Nanobody binding to a bacterial glyoxalase

Target, a bacterial glyoxalase: MTEKKRPSKSHVAFEAKNKKQVDAWYKAALKAGAKDNGGPGYRTEYWPGYYAAFVYDPDGHNIEVVWWDYSKVAKKRK

Starting nanobody, numbered sequentially along the chain: QVQLAESGGGLVQPGGSLRLSCSASGGSFIILYMGWYRQAPGKQRELVASIFGYGVTITNYADSVKGRFTISRDNVEKRVYLEMNNLKPEDTAVYYCNADDANGEYWGQGTQVTVSS

In silico complex, binder last:
């Protein structure tokens, strides 16, 4: 995970219950003055159903919310 | 639907203090953002202070109130407070509570703050 903030290299992530919460969290965080670090979207390079958004808080910490969309994971292989 | 109710407005002398309260009721989602806006006659509504909290807490203040106003919230009771100190005549306005949850944005009806001798 590439950090673009200063002065520290901290990264905090927490789980959302659904896609709508990720979208709403990102919008509310920006409204409150956080800096954009990656809008809501799938990050399939991490995991097929990894839906996340990222902001920098006022201290420059990378804050992430993620929803694990299990509908994107093929369970029929077995 | 979320319902917002403001209280604590009133008439105060310059240099005085007031504490505004806003309570949120209804709704089934976590309140992500709560804030105070104000509108004086003939002016546009402006942000006074806001607080965001889910995973992290972010507060923001208008430059004109920094050091004099403090926003805080009680997540259990779904309340937000605005502590207003060293009040000035230019702080006179209707103060509105604003909140966002996953479903949308909500506004209170406003409470009048008047700073006059």
């Amino acid at each position: 995970m590439t950090e673009k903030k200063r002065p520290s290299k901290s990264h905090v992530a927490f789980e959302a219950k659904n896609k709508k919460q990720v979208d709403a969290w990102y919008k509310a965080a920006l409204k409150a003055g956080a800096k954009d670090n990656g809008g809501p979207g799938y990050r399939t390079e991490y995991w097929p159903g990894y839906y996340a958004a990222f902001v920098y808080d006022p201290d420059g910490h990378n804050i992430e919310v993620v929803w694990w969309d299990y509908s994107k994971v093929a369970k029929k292989r077995k | 639907q979320v319902q917002l109710a403001e209280s604590g407005g009133g008439l105060v002398q310059p240099g005085g203090s007031l504490r505004l309260s806003c309570s949120a009721s209804g709704g089934s989602f976590i309140i992500l953002y709560m804030g105070w806006y104000r509108q004086a006659p003939g002016k546009q509504r402006e942000l006074v202070a806001s607080i965001f909290g889910y995973g992290v807490t972010i507060t923001n203040y208008a430059d004109s109130v920094k050091g004099r106003f403090t926003i805080s919230r009680d997540n259990v009771e779904k309340r937000v407070y605005l502590e207003m100190n060293n009040l000035k005549p230019e702080d006179t306005a209707v103060y509105y509570c604003n909140a966002d949850d996953a479903n949308g944005e909500y506004w209170g009806q406003g409470t009048q703050v008047t700073v006059s001798s």

All structures and changes in binding described here are predictions, not measurements.

Round 1. The expectation is that Tyr54→Phe + Val56→Pro + Asp100→Gly greatly weakens binding. In the starting design, CDR2's Tyr54 hydrogen-bonds to the target's Glu15 backbone, Val56 rests on target Ile63, and CDR3's Asp100 forms a salt bridge with target Lys31. The variant gives up a hydroxyl and a charge, and has no reliable pose.

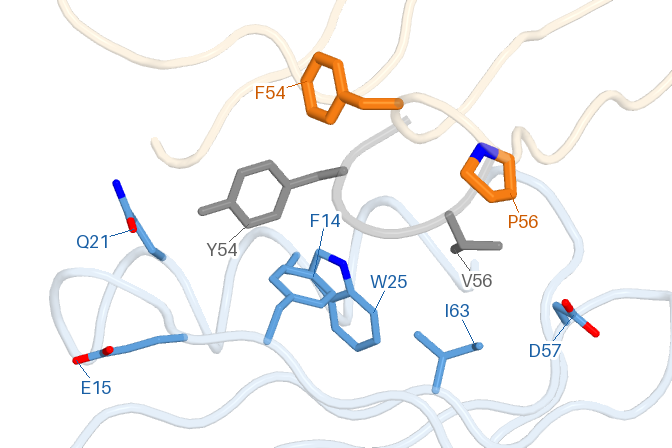
Tyr54→Phe + Val56→Pro overlaid on the earlier pose near target Glu15, Trp25 and Ile63, with old side chains gray, new ones orange and target residues blue. Here and below, any dashes link polar atoms that lie close in one sampled model; the text follows the consensus of the predictions, so the two can differ.

Round 2. If you make Phe52→Tyr + Ile58→Trp + Ala102→Glu, predicted binding stays about level. Tyr52 keeps phenylalanine's contacts and adds hydrogen bonds to target Trp25. Trp58 extends to target Ala29 and Ala34 and hydrogen-bonds to the target's Ala32 backbone, while Glu102 bonds to target Gln21. Why these additions bring no gain is unclear, and they are not kept.

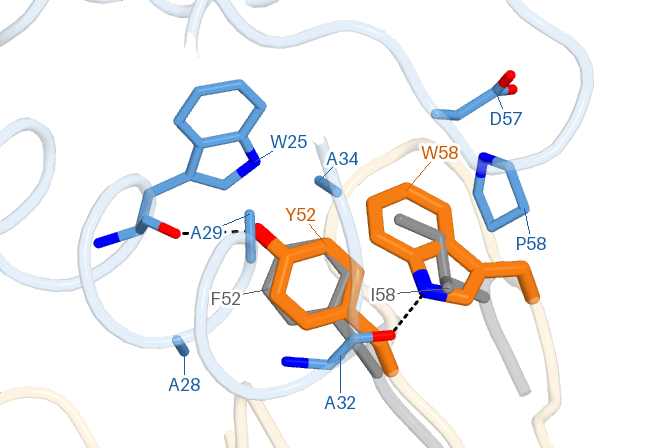
Ile58→Trp + Phe52→Tyr beside target Trp25, Ala29, Ala32 and Pro58.

Round 3. Our model suggests that Phe52→Gly + Val56→Ala severely hinders recognition. Phe52 covers Trp25, Ala28, Ala29 and Ala32 on a target helix. Shrinking it and Val56 probably leaves too little nonpolar surface to bury, and no convincing complex emerges.

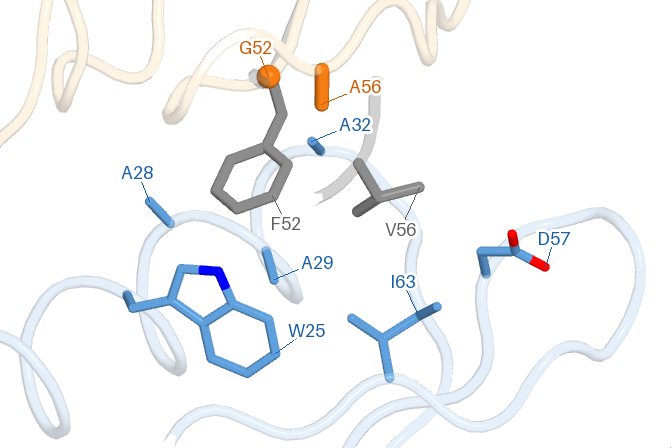
Phe52→Gly + Val56→Ala superimposed on the earlier pose near target Trp25, Ala28 and Ile63.

Round 4. Phe52→Ile + Tyr54→Val + Asn103→Trp is expected to weaken binding sharply. Two aromatic rings that lie against target Trp25 give way to smaller, branched side chains, and the amide that bonds to target Lys20 is removed. The pose is too uncertain to show which matters most.

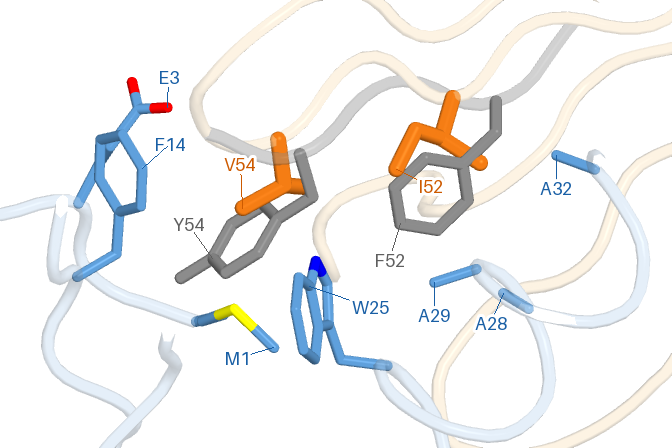
Phe52→Ile + Tyr54→Val with target Phe14, Trp25 and Ala28.

Round 5. With Ser50→Asn + Tyr54→Arg, predicted binding goes far down, and no dependable pose remains. Ser50 only grazes target Ala32, so suspicion falls on Tyr54. Arginine can donate hydrogen bonds, but may be a poor substitute for a rigid ring against target Trp25.

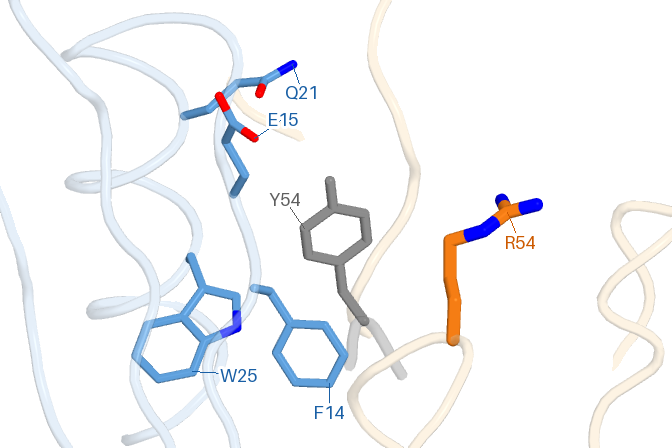
Tyr54→Arg among target Phe14, Glu15, Gln21 and Trp25.

Round 6. The model indicates that Tyr33→Phe + Tyr54→His + Ile58→Met + Asp100→Ser strongly impairs recognition, leaving the placement unresolved. The mutations alter side chains that touch target Lys31, Trp25 and Pro58, and remove a salt bridge. Four different replacements of Tyr54 have now accompanied large losses, though never alone.

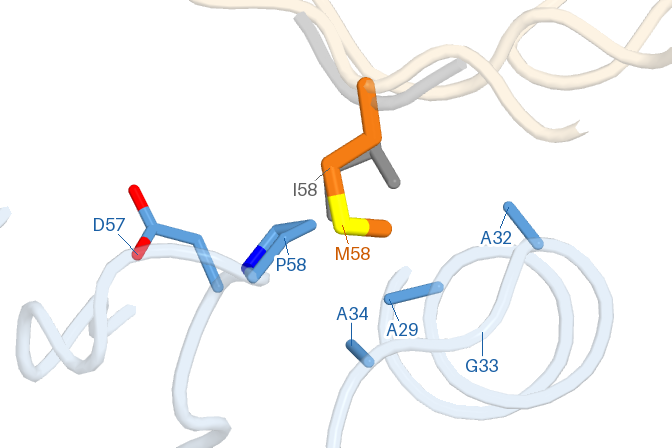
Ile58→Met laid over the earlier pose near target Ala32, Asp57 and Pro58.

Round 7. The prediction is that Leu32→Tyr + Phe52→Leu strengthens binding. In CDR1, Tyr32 keeps target Ala24 and Trp25 but leaves Ala28, while Leu52 retains only target Ala28 and Ala29. Elsewhere, Tyr33, Val56 and Ala102 gain contact with target Ala28, Phe14 and Lys20, respectively, so the benefit may lie in how the loops settle. This becomes the working design.

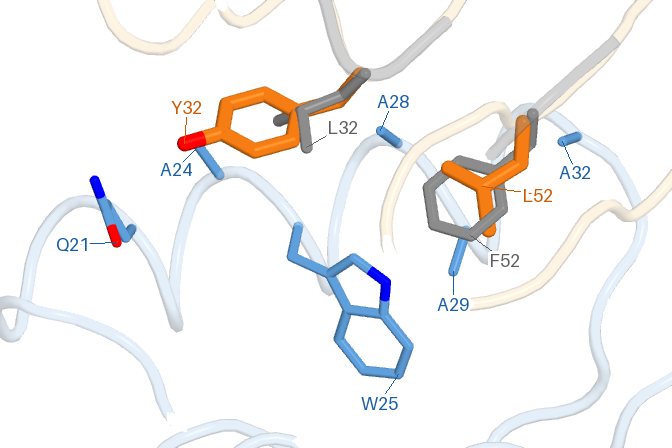
Phe52→Leu + Leu32→Tyr facing target Ala24, Trp25, Ala28 and Ala29.

Round 8. If you make Tyr32→Phe + Tyr33→Ile + Ile51→Leu + Asn98→Phe, modelled binding falls steeply. Tyr33 lies against target Lys31 and Asn98 hydrogen-bonds to it, a bond phenylalanine cannot make. Disturbing both is a plausible cause, but there is no trustworthy pose to confirm it.

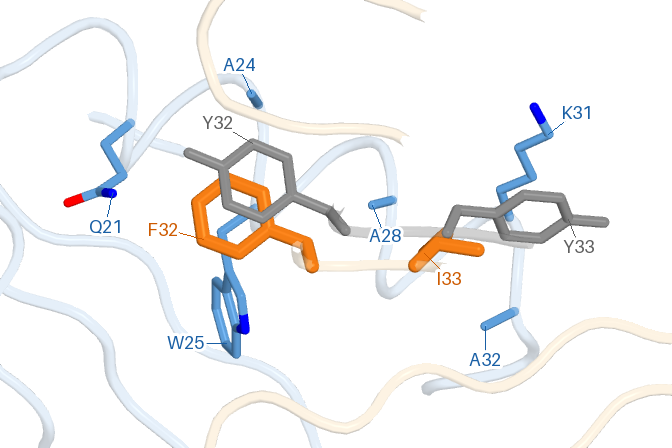
Tyr32→Phe + Tyr33→Ile near target Trp25, Ala28 and Lys31.

Round 9. Our model suggests that Ser28→Thr + Gly53→Thr + Gly55→Arg + Ala102→Val enhances recognition. Arg55 lies against target Phe14, which glycine scarcely reached, and Val102 touches target Ala24 as well as Lys20. Neither threonine makes steady contact. Leu52 gains target Trp25, while Tyr33 and Val56 lose their recent additions. Better packing may explain the gain, and all four mutations enter the working design.

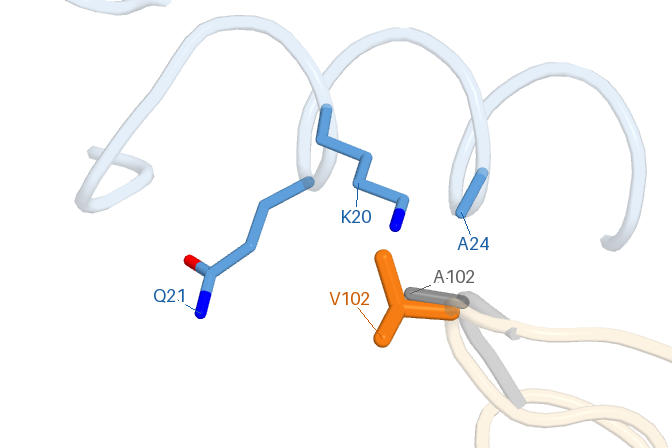
Ala102→Val beside target Lys20, Gln21 and Ala24.

Round 10. Tyr32→Phe + Arg55→Gly + Val56→Ile + Asn103→Asp is expected to weaken binding. Phe32 adds target Gln21, Ile56 reaches target Phe14, and Asp103 turns the hydrogen bond with target Lys20 into a salt bridge. However, Gly55 all but loses target Phe14, and Leu52 slips off target Trp25. These losses may outweigh the new bridge, since ion pairs at a protein surface often add little.

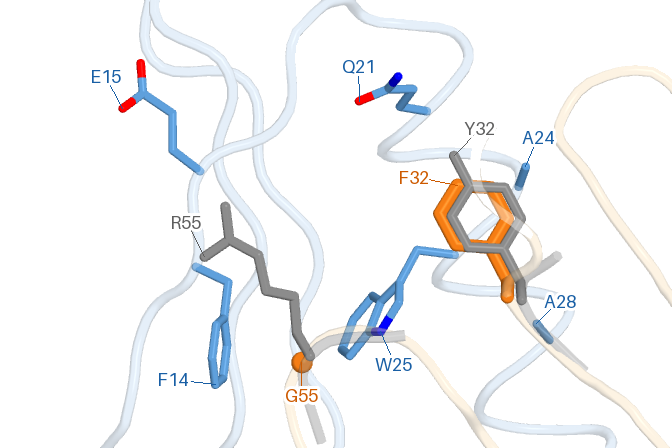
Tyr32→Phe + Arg55→Gly near target Phe14, Gln21 and Trp25.

Round 11. With Tyr32→Phe + Ile51→Pro + Thr59→Ser + Glu105→Ala, predicted binding drops heavily, and the complex is poorly defined. Ile51 and Thr59 only brush target Ala32, but proline could distort the base of CDR2. Ala105 also forfeits a salt bridge to target Lys31.

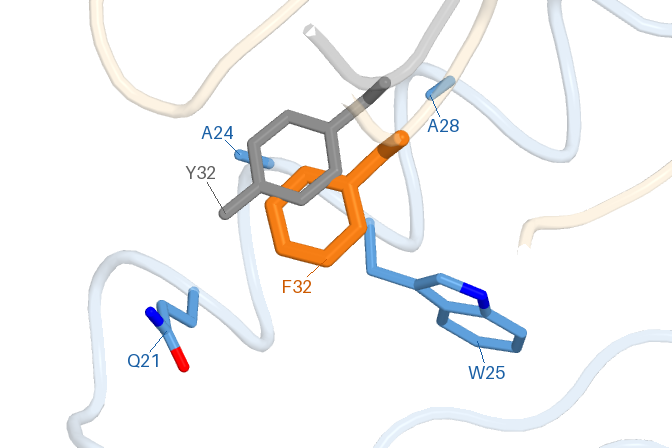
Tyr32→Phe opposite target Gln21, Ala24 and Trp25.

Round 12. The model indicates that Tyr33→Arg + Arg55→Pro + Asn103→Phe greatly hinders recognition. Pro55 rests on target Phe14, Trp25 and Val65, but Arg33 brings a positive charge close to target Lys31, and Asn98 loses its bond to that lysine. Phe103 cannot hydrogen-bond to target Lys20. Repulsion and lost polar contacts probably outweigh the extra packing.

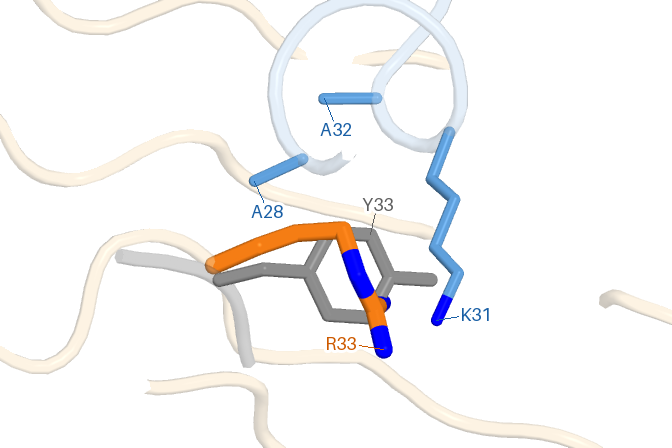
Tyr33→Arg next to target Ala28, Lys31 and Ala32.

Round 13. The expectation is that Tyr33→Gln + Ser50→Glu + Leu52→Tyr + Ile58→Trp weakens binding considerably, with no credible pose. Tyr52 and Trp58 were tolerated together in round 2, albeit in a different background. That points tentatively to losing the Tyr33 ring, or to placing a charge beside target Ala32.

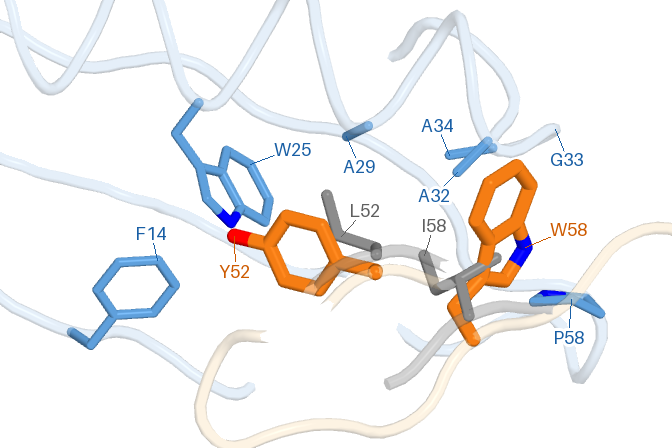
Leu52→Tyr + Ile58→Trp overlaid on the earlier pose near target Trp25, Ala32 and Pro58.

Round 14. If you make Tyr32→His + Ser50→Trp + Ile58→Phe, computed binding goes far down. His32 offers a smaller, more polar ring to target Ala24 and Trp25, while the other two mutations add bulk near target Ala32. Crowding is possible, but the pose is too doubtful to tell.

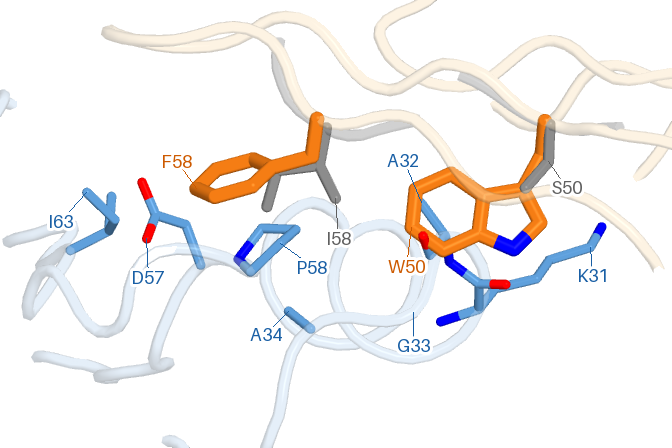
Ile58→Phe + Ser50→Trp superimposed on the earlier pose near target Lys31, Ala32 and Pro58.

Round 15. Our model suggests that Ile30→Pro + Tyr32→Leu + Ile58→Trp enhances recognition. Pro30 makes no steady contact, and Leu32 keeps only target Ala24. Trp58 retains isoleucine's contacts with target Ala32, Asp57 and Pro58, adds Trp25, Ala29 and Ala34, and hydrogen-bonds to the target's Ala32 backbone. Tyr54 also gains a bond to target Gln21. The broad indole seems to suit this site, although rounds 2 and 13 show that it does not ensure a gain. All three mutations join the working design.

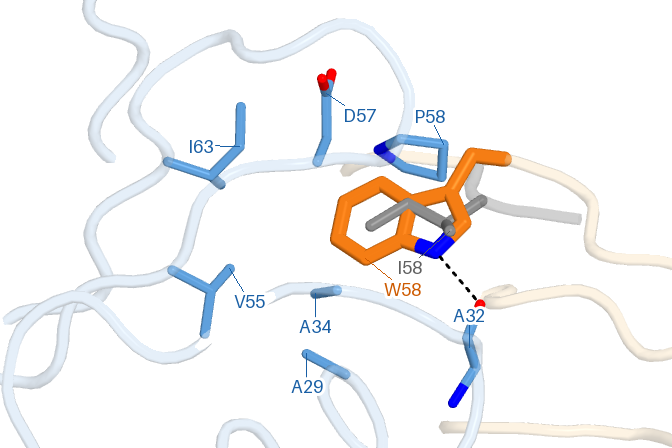
Ile58→Trp among target Ala29, Ala32, Ala34, Asp57 and Pro58.

Round 16. Leu32→Asn + Leu52→Ala + Asn103→Thr is expected to weaken binding markedly, and yields no settled pose. The two leucines cover the target helix from Ala24 to Ala32, so polar or small replacements probably sacrifice hydrophobic contact. The shorter Thr103 may also miss target Lys20.

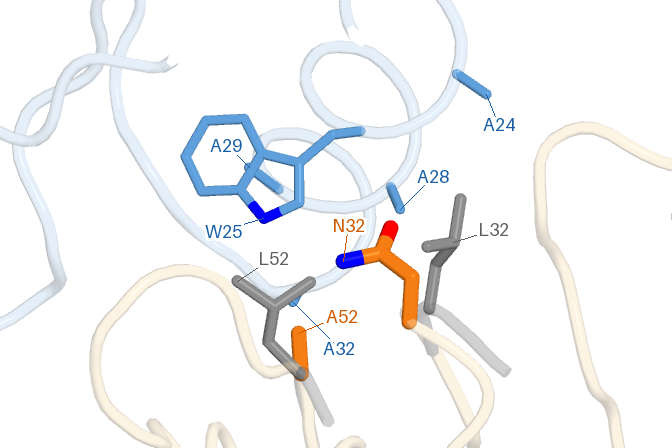
Leu52→Ala + Leu32→Asn laid over the earlier pose near target Ala24, Trp25 and Ala28.

The best design is that of round 15, with a confidently modelled interface and far better predicted binding than the start. It carries Ser28→Thr + Ile30→Pro + Phe52→Leu + Gly53→Thr + Gly55→Arg + Ile58→Trp + Ala102→Val.

Final sequence: QVQLAESGGGLVQPGGSLRLSCSASGGTFPILYMGWYRQAPGKQRELVASILTYRVTWTNYADSVKGRFTISRDNVEKRVYLEMNNLKPEDTAVYYCNADDVNGEYWGQGTQVTVSS

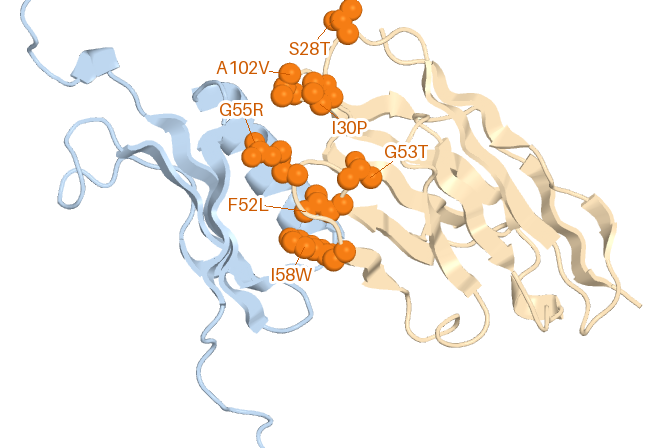
The whole final complex, with the target pale blue, the nanobody pale orange and side chains that differ from the start as orange spheres.

The predictions favor hydrophobic cover for the target's alanine-rich helix and its Trp25, supplied by leucine at binder position 52, tryptophan at 58, leucine or tyrosine at 32 and valine at 102. They favor keeping Tyr54, which combines ring packing with hydrogen bonding, and placing Arg55 and Val56 against target Phe14. Target Lys31 is best met by the Tyr33 ring, the Asn98 amide and the acidic Asp100 and Glu105, and target Lys20 by a hydrogen-bond acceptor such as Asn103.

The predictions disfavor replacing binder Tyr33 or Tyr54, shrinking position 52 to alanine or glycine, enlarging Ser50, and adding positive charge or removing polar partners near target Lys31. Because every mutation came with others, these preferences are inferred from combinations.